# A tyrosine at the heart of a small binder's interface

The most distinctive feature of this site is a tyrosine on a beta strand of the target, the LtfC/p132/Gp6 beta-sandwich domain-containing protein from Mycolicibacter. Several side chains of the starting binder, a helical protein of 64 residues, converged on it.

Target sequence: MAIIYIVPRPAGARDDEDDKTRYVVSLTRNADCMFTIRAIDPDTSQPADWNCDVWVYVGLPGGKEQKVVATVTGSDAVVRIESEVGNQVKEGAAWQAVRSLPGSPLSLETPLMVGSFERADGGVPRV

Starting binder sequence: SAAELIAEINSIGDPELIKRFNEEFTKALYKFQREHGGQVSEEEFDEINYRVAKRVLEEYRAAQ

Folding the sequences together gives this model.
Amino acid sequence: MAIIYIVPRPAGARDDEDDKTRYVVSLTRNADCMFTIRAIDPDTSQPADWNCDVWVYVGLPGGKEQKVVATVTGSDAVVRIESEVGNQVKEGAAWQAVRSLPGSPLSLETPLMVGSFERADGGVPRV
Amino acid sequence: SAAELIAEINSIGDPELIKRFNEEFTKALYKFQREHGGQVSEEEFDEINYRVAKRVLEEYRAAQ
């Protein structure tokens, strides 16, 4: 299973990896897309619990976006992009992962990474 | 194993050794991800962990 690893910085810090070509997720027409973002503790270099919500904004045509909330289990944030959403995504479209750090009085949403999609359906016309 | 080498690094307890290992591992992991489209298998993760731990520990011991 292929995993995207990230070292979430201390609160208020950001990973400076904002080149979209670094994190490429493949989409196939009429299929759901799933990938895992796994957190690593920078002081141990081992998987660490997220202890927060994680979601992805998927870029859509016309400057639109779709929020996809990840299922967080321990160190794993599993992102599932339903085919109805994935079918709308164009080659090279961006996505951005965000986490929501619990806080008082308000949570703090911080960026984790940016990436891009590639179409793995071959580009061959179906009609 | 990577786990054995990491345990050894931690048992030595030198803060600079531990900091260097973790910084070098993060750098190597991100470099590998960039070169492979951002996705890493668990086997590749363990191999990177092992390679970095081994190198850092060997250099530390040679400097003692």

That tyrosine is the target's Tyr5. In the starting model it was contacted by the binder's Leu29 and Gln33 on helix 2, Val40 in the loop that follows, and Phe45 on helix 3. The loop also ran along the target's strands through backbone hydrogen bonds from Gly37, Gly38 and Val40. Asn22 reached the target's Asp43 and Ser45, and Glu42 formed a salt bridge with the target's Arg38.

Both the structures and the outcomes described here were computed from models of the binder and target together; nothing was measured, and whether any of these designs really binds is unknown. Each mutant was built from the parent sequence, meaning the best design so far, and its edits were kept only when it was predicted to improve on that parent.

## The loop and the side chains around Tyr5

The first mutant combined p.Gln39Thr, p.Val40Ile and p.Glu42Arg. It was predicted to bind far more weakly, and the parent sequence stayed as it was. In the parent, Gln39 lay against the target's Ala2 and Ile4 and bonded to the backbone of Val24, while Glu42 paired with the target's Arg38. The mutant had no reliable modeled interface to compare. Arginine at 42 would probably repel Arg38, but the three edits were not separated.

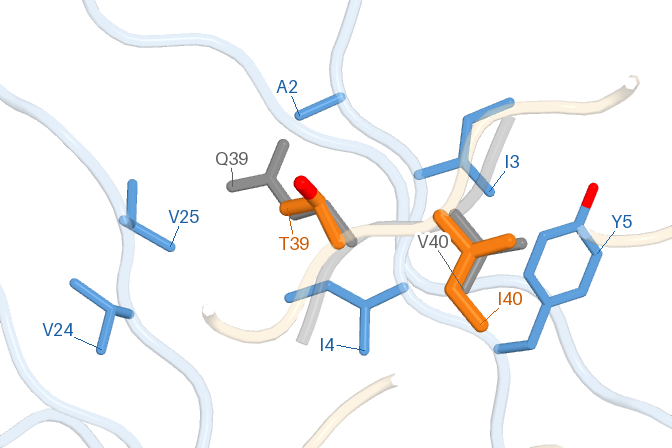
Close-up of p.Gln39Thr and p.Val40Ile, with the old side chains gray, the new ones orange and target residues including Ala2, Ile4, Tyr5 and Val24 blue. Each close-up shows one of several predicted models, with close polar atoms joined by dashes; some don't hold up in repeat predictions, and the text doesn't count them.

Next came p.Gln33Glu with p.Phe45Trp. This mutant was strongly disfavored by the calculation, so neither edit was kept. Gln33 had bonded to the backbone of the target's Tyr5 and rested on its side chain, and Phe45 had covered Tyr5 and Ile40. No trustworthy arrangement emerged for the new pair. The larger tryptophan may have been hard to fit, though the result cannot be assigned to either edit.

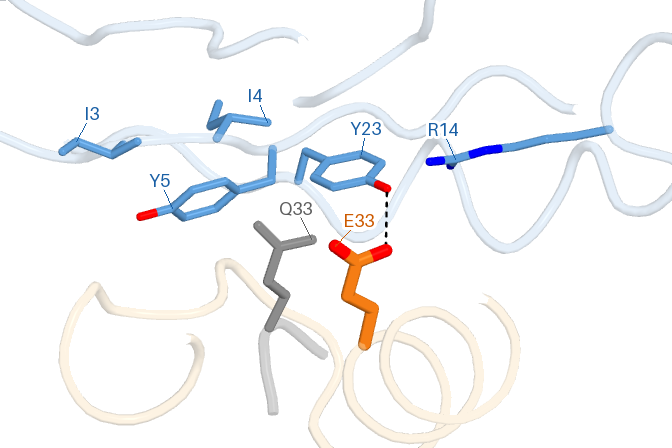
Close-up of p.Gln33Glu near the target's Tyr5, Tyr23 and Arg14.

Another mutant carried p.Thr26Leu, p.Gln33Tyr and p.Phe45Glu. Binding was again predicted to weaken greatly, and the parent sequence was retained. Thr26 had made only slight contact with the target's Val7, whereas positions 33 and 45 both served Tyr5. The new interface could not be modeled dependably. A charged glutamate in place of Phe45 was probably a poor match for Tyr5 and Ile40, but its share of the loss is unknown.

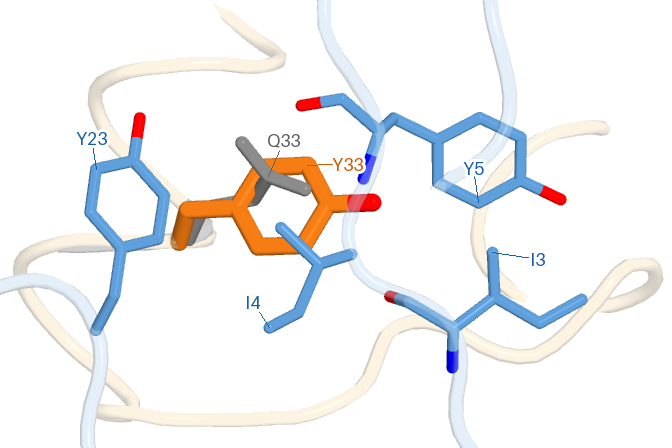
Close-up of p.Gln33Tyr, laid onto the earlier design's pose, near the target's Tyr5 and Tyr23.

The edit p.Gln39Glu was then made alone. It was predicted to weaken binding, and the parent sequence kept its glutamine. Gln39 had touched the target's Ala2 and Ile4 and bonded to the backbone of Val24; Glu39 kept only the contact with Ala2. The likely reason is that a negative charge suits these nonpolar neighbors poorly.

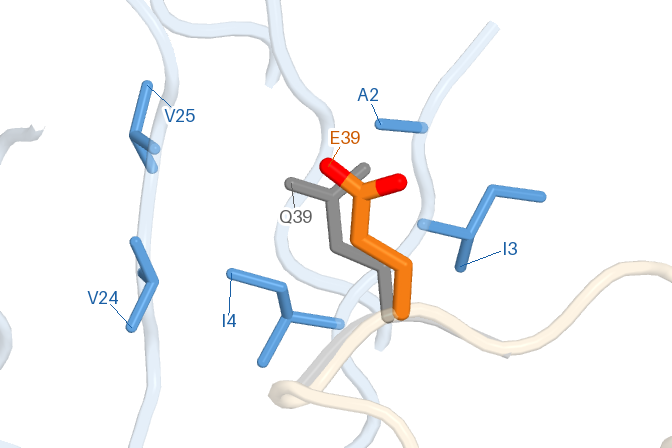
Close-up of p.Gln39Glu near the target's Ala2, Ile4 and Val24.

In the following mutant, p.Phe21Glu, p.Phe25Tyr and p.Phe45His were introduced together. The calculation disfavored it heavily, and all three phenylalanines remained in the parent sequence. Phe21 had grazed the target's Ser45, Phe25 had rested more firmly on the same serine, and Phe45 had covered Tyr5 and Ile40. With no dependable model of the mutant, the contacts could not show which replacement did the harm.

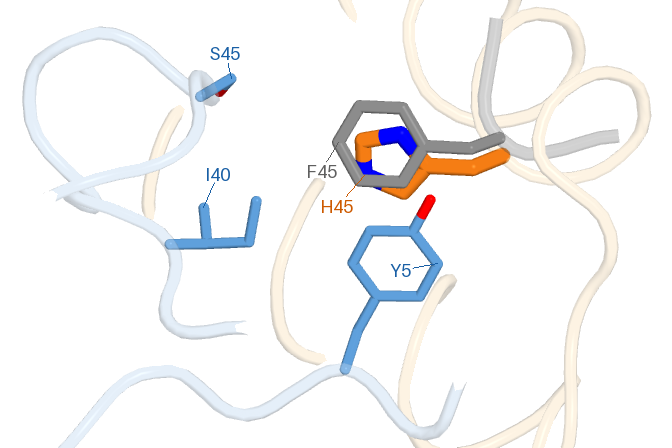
Close-up of p.Phe45His near the target's Tyr5, Ile40 and Ser45.

The mutant with p.Arg34Trp, p.Gln39Ile and p.Val40Leu was predicted to bind more weakly, so the parent sequence did not change. Arg34 had paired with the target's Glu17 despite the nearby positive charge of Arg22; Trp34 lay against Lys20 and Thr21 instead. Ile39 kept Ala2 and Ile4 but lost the bond to Val24, and Leu40 reproduced the contacts of Val40. Losing the charge pair with Glu17 may have contributed, but the edits were not isolated.

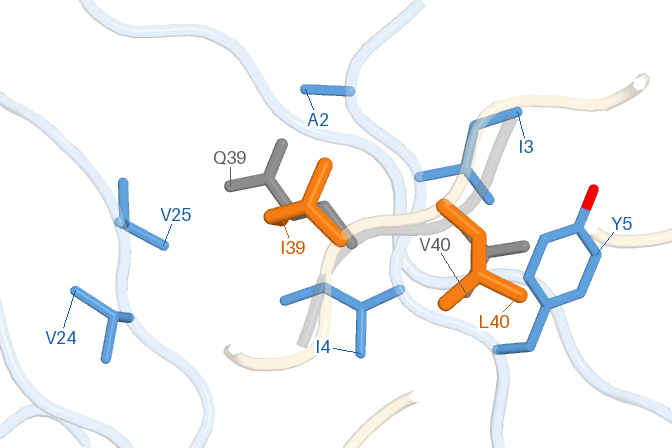
Close-up of p.Gln39Ile and p.Val40Leu near the target's Ala2, Ile3, Ile4, Tyr5 and Val24.

## Position 30 and its neighbors

A single edit, p.Tyr30His, was predicted to leave binding about the same, and it was not carried forward. Tyr30 had contacted the target's Ile6, Val7 and Glu17 and bonded to the backbone of Val7. His30 gave all of that up for a faint contact with Arg22, while the binder's Gln33 moved its side-chain contact from Tyr5 to Arg22. The listed contacts do not explain why so much change cost so little.

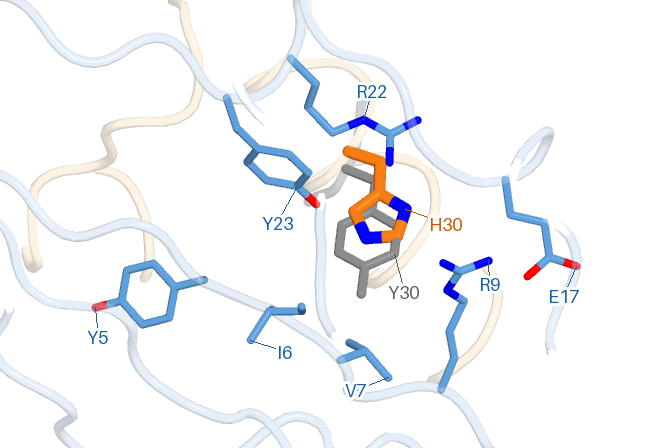
Close-up of p.Tyr30His near the target's Ile6, Val7, Glu17 and Arg22.

The loop edit p.Val40Met, also tested alone, made no clear difference to predicted binding, and valine stayed in the parent sequence. Met40 kept the backbone hydrogen bond with the target's Ile3 and the contact with Tyr5, while the binder's Tyr30 gained contact with Asp18. Both side chains are nonpolar, which probably explains the near tie.

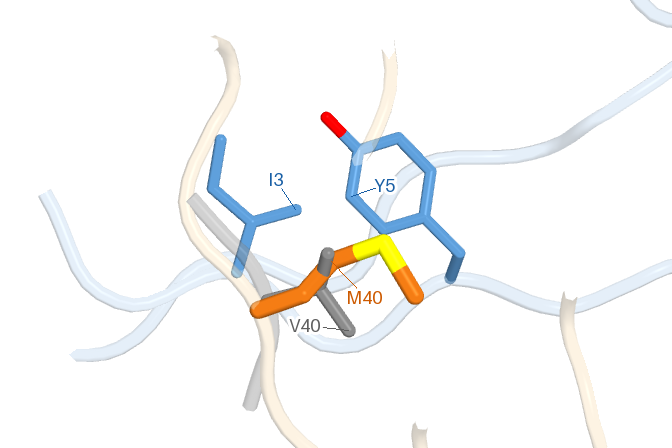
Close-up of p.Val40Met near the target's Ile3 and Tyr5.

With p.Gln33Leu, p.Arg34Glu and p.Gln39Glu combined, binding was predicted to weaken severely, and none of the edits was kept. The parent's Gln33 bonded to the backbone of Tyr5, Arg34 paired with Glu17, and Gln39 bonded to the backbone of Val24. The mutant's own contacts could not be read with any assurance. Glu34 would probably have repelled Glu17, and Glu39 had already been disfavored alone, but the size of each effect here is unknown.

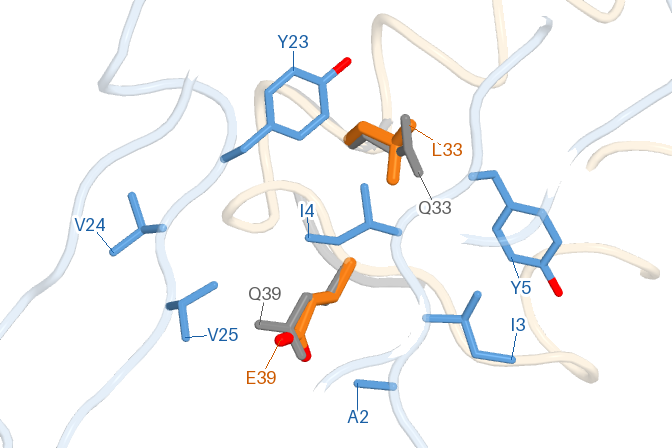
Close-up of p.Gln39Glu and p.Gln33Leu, laid onto the earlier design's pose, near the target's Ala2, Ile4, Tyr5, Tyr23 and Val24.

## Helix 2 beside Thr21 and Tyr23

The mutant carrying p.Gln33Glu, p.Arg34Trp and p.Glu42Gln was disfavored by the calculation, leaving the parent sequence in place. Glu33 kept its bond to the backbone of Tyr5 and added a hydrogen bond to the target's Tyr23. Trp34 retained contact with Arg22 but lost the pairing with Glu17, and Gln42 held Arg38 by a hydrogen bond rather than a salt bridge. Weaker charge pairing at 34 and 42 may have outweighed the gain at 33.

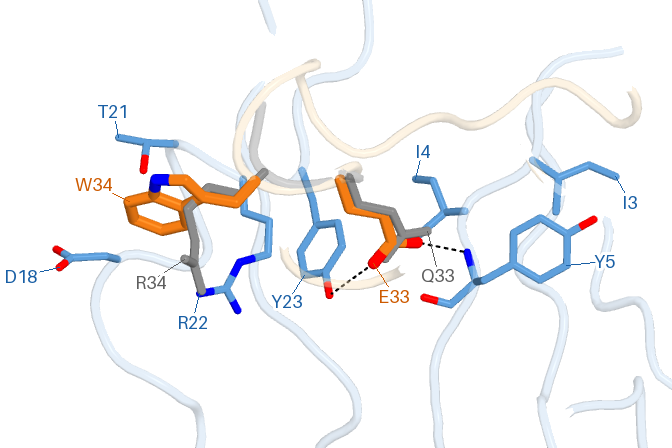
Close-up of p.Gln33Glu and p.Arg34Trp near the target's Tyr5, Thr21, Arg22 and Tyr23.

The pair p.Phe25Tyr and p.Phe45His was predicted to weaken binding, and the parent sequence was unchanged. Tyr25 still rested on the target's Ser45, but His45 touched only Tyr5 and no longer reached Ile40. The smaller, more polar histidine probably covered this nonpolar patch less well. The earlier mutant that also carried p.Phe21Glu fared worse than this pair, which points to an added cost from that glutamate.

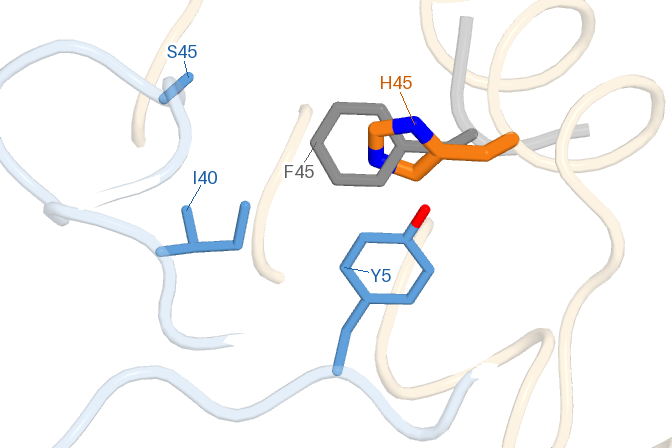
Close-up of p.Phe45His near the target's Tyr5, Ile40 and Ser45.

The lone edit p.Glu42Leu was predicted to weaken binding greatly, and Glu42 was retained. Glutamate had touched the target's Ile3 and formed a salt bridge with Arg38. No sound model of the leucine version was available, but leucine has no charge with which to pair with Arg38, and that is the likeliest reason for the loss.

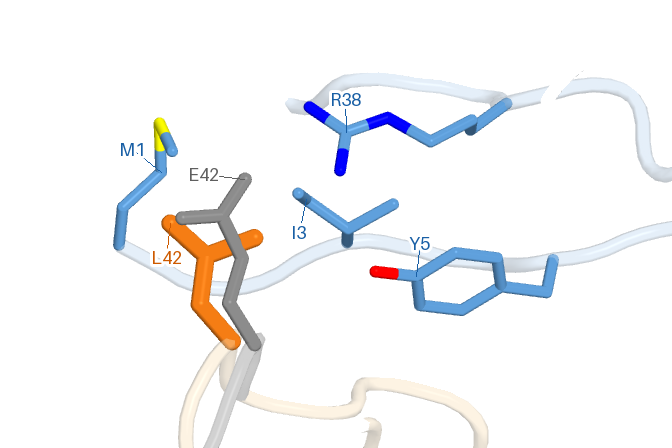
Close-up of p.Glu42Leu near the target's Ile3, Tyr5 and Arg38.

Position 33 was then edited alone, as p.Gln33Asn. This mutant was predicted to bind more tightly, and Asn33 entered the parent sequence. Its side chain kept the hydrogen bond to the backbone of Tyr5 and exchanged contact with that tyrosine's side chain for contact with Thr21, which the binder's Arg34 now touched as well. The shorter amide may simply have fitted better here.

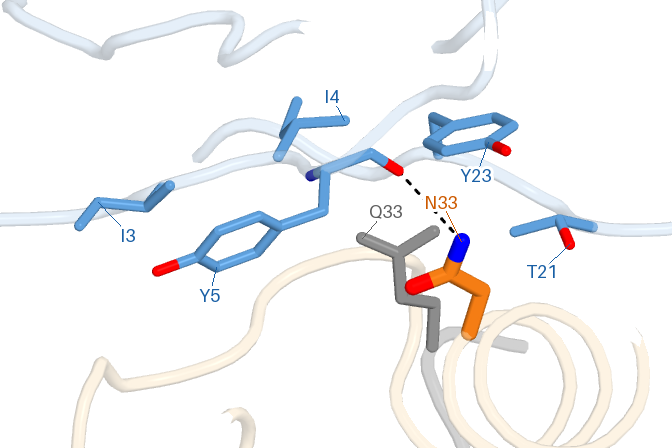
Close-up of p.Gln33Asn near the target's Tyr5, Thr21 and Tyr23.

## Helix 3 beside Ser45

The edits p.Ala3Ser and p.Asn49Gln were made together. Binding was predicted to strengthen, and both joined the parent sequence. Residue 3 had no steady contact with the target before or after. Asn49 had only brushed Ser45 and Gln46, whereas Gln49 formed a hydrogen bond to the backbone of Ser45, plausibly because its side chain is longer. The contacts favor position 49 as the source of the gain, but the edits were not tested apart.

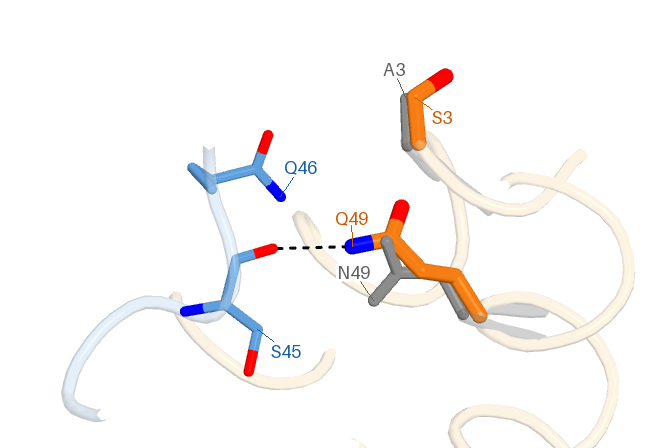
Close-up of p.Asn49Gln and p.Ala3Ser near the target's Ser45 and Gln46.

## Position 30, the loop and Arg38

The next mutant paired p.Tyr30Arg with p.Gln39Ile. It was predicted to bind more weakly, so neither edit was kept. In the current parent, Tyr30 touched the target's Ile6, Val7 and Asp19. Arg30 kept the bond to the backbone of Val7 and gained a salt bridge with Asp18, but it also came near the like charge of Arg9. Ile39 regained Ile4 at the expense of the bond to Val24. Repulsion from Arg9 may have offset the new salt bridge.

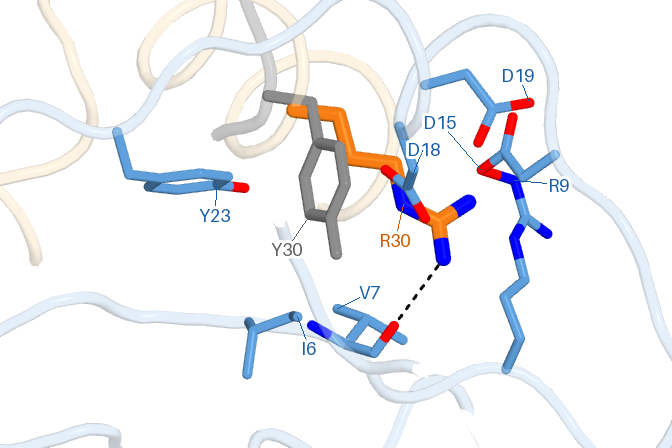
Close-up of p.Tyr30Arg near the target's Val7, Arg9, Asp18 and Asp19.

Joining p.Tyr30His to p.Glu42Pro gave a mutant that was disfavored by the calculation, and the parent sequence stood. His30 made only passing contact with Val7, Glu17 and Asp18. Pro42 still touched Ile3 but lost the salt bridge with Arg38. That lost charge pair is a likely cause, especially as p.Tyr30His alone had been close to neutral in the starting design, but the two edits were not separated here.

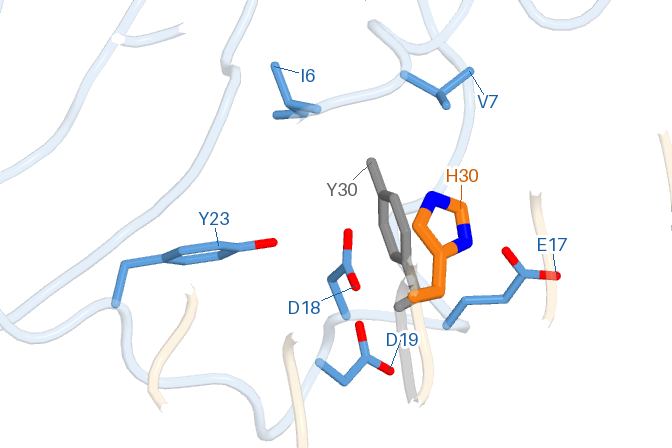
Close-up of p.Tyr30His near the target's Val7, Glu17, Asp18 and Asp19.

Three edits, p.Tyr30Arg, p.Gln39Ile and p.Val40Met, were then combined. The mutant was predicted to bind more tightly, and all three entered the parent sequence. Arg30 formed a salt bridge with Asp18, this time without the close approach to Arg9. Ile39 touched Ala2 and Ile4, Met40 preserved the contacts with Ile3 and Tyr5, and the binder's Asn33 gained a hydrogen bond to Tyr23. Only Met40 separated this mutant from the disfavored Arg30 and Ile39 pair, so methionine mattered in this setting, although it had been neutral alone in the starting design. Its own contacts do not show why.

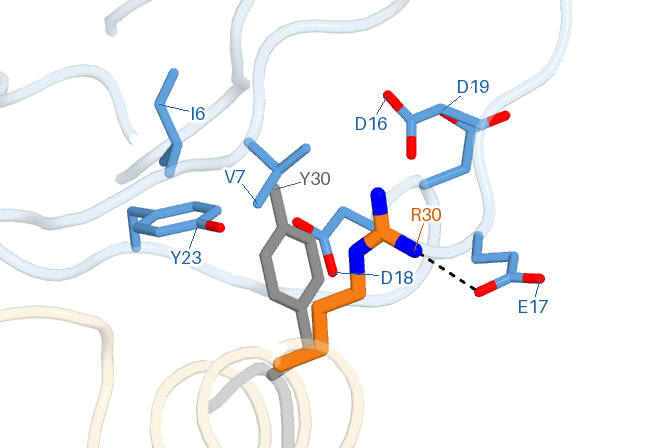
Close-up of p.Tyr30Arg near the target's Val7, Glu17, Asp18, Asp19 and Tyr23.

## Helix 2 beside Asp43

The edit p.Asn22Tyr was predicted to weaken binding greatly, and Asn22 was retained. In the parent, this asparagine bonded to the backbone of the target's Asp43 and to Ser45, and also touched Thr44. The tyrosine version yielded no interface firm enough to interpret. Its bulky ring probably could not take the place of the compact amide.

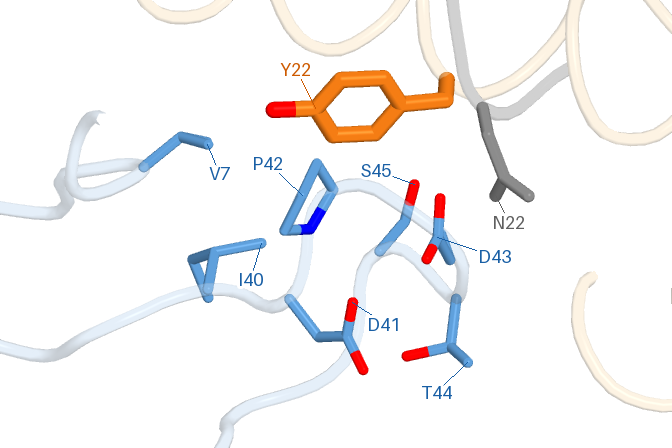
Close-up of p.Asn22Tyr near the target's Pro42, Asp43, Thr44 and Ser45.

## The final complex

The best design overall was the parent sequence left after that last mutant. It carried Ser3, Arg30, Asn33, Ile39, Met40 and Gln49, and was predicted to bind far more tightly than the starting design.

Final binder sequence: SASELIAEINSIGDPELIKRFNEEFTKALRKFNREHGGIMSEEEFDEIQYRVAKRVLEEYRAAQ

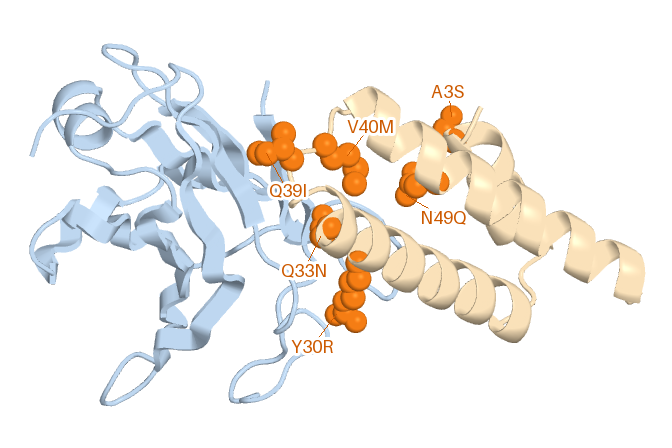
The whole final complex, with the target pale blue, the binder pale orange and the side chains that differ from the start shown as orange spheres.

## What this target wants from a binder

The predictions favor a nonpolar center around the target's Tyr5, supplied by Leu29, residue 40 and Phe45. Phenylalanine is the safest choice at 45: tryptophan, glutamate and histidine all appeared in disfavored mutants, though never alone. Methionine suits position 40 in the final combination, but its benefit depends on context.

Around that center, small polar side chains with specific partners do well. Asn22 should be kept for Asp43 and Ser45, and asparagine is preferred at 33, where it serves Tyr5 and Tyr23. Gln49 probably helps by reaching the backbone of Ser45.

Charge has to match the target locally. Glu42 is the clearest case, since every replacement tried there was disfavored, including leucine alone, and the target's Arg38 offers it a natural partner. Arg30 can use Asp18, but its benefit was seen only together with Ile39 and Met40. At position 39, glutamate is best avoided beside Ala2 and Ile4; isoleucine is favored only in the final combination. The loop's Gly37 and Gly38 were never edited, so keeping them is the cautious choice rather than a tested rule.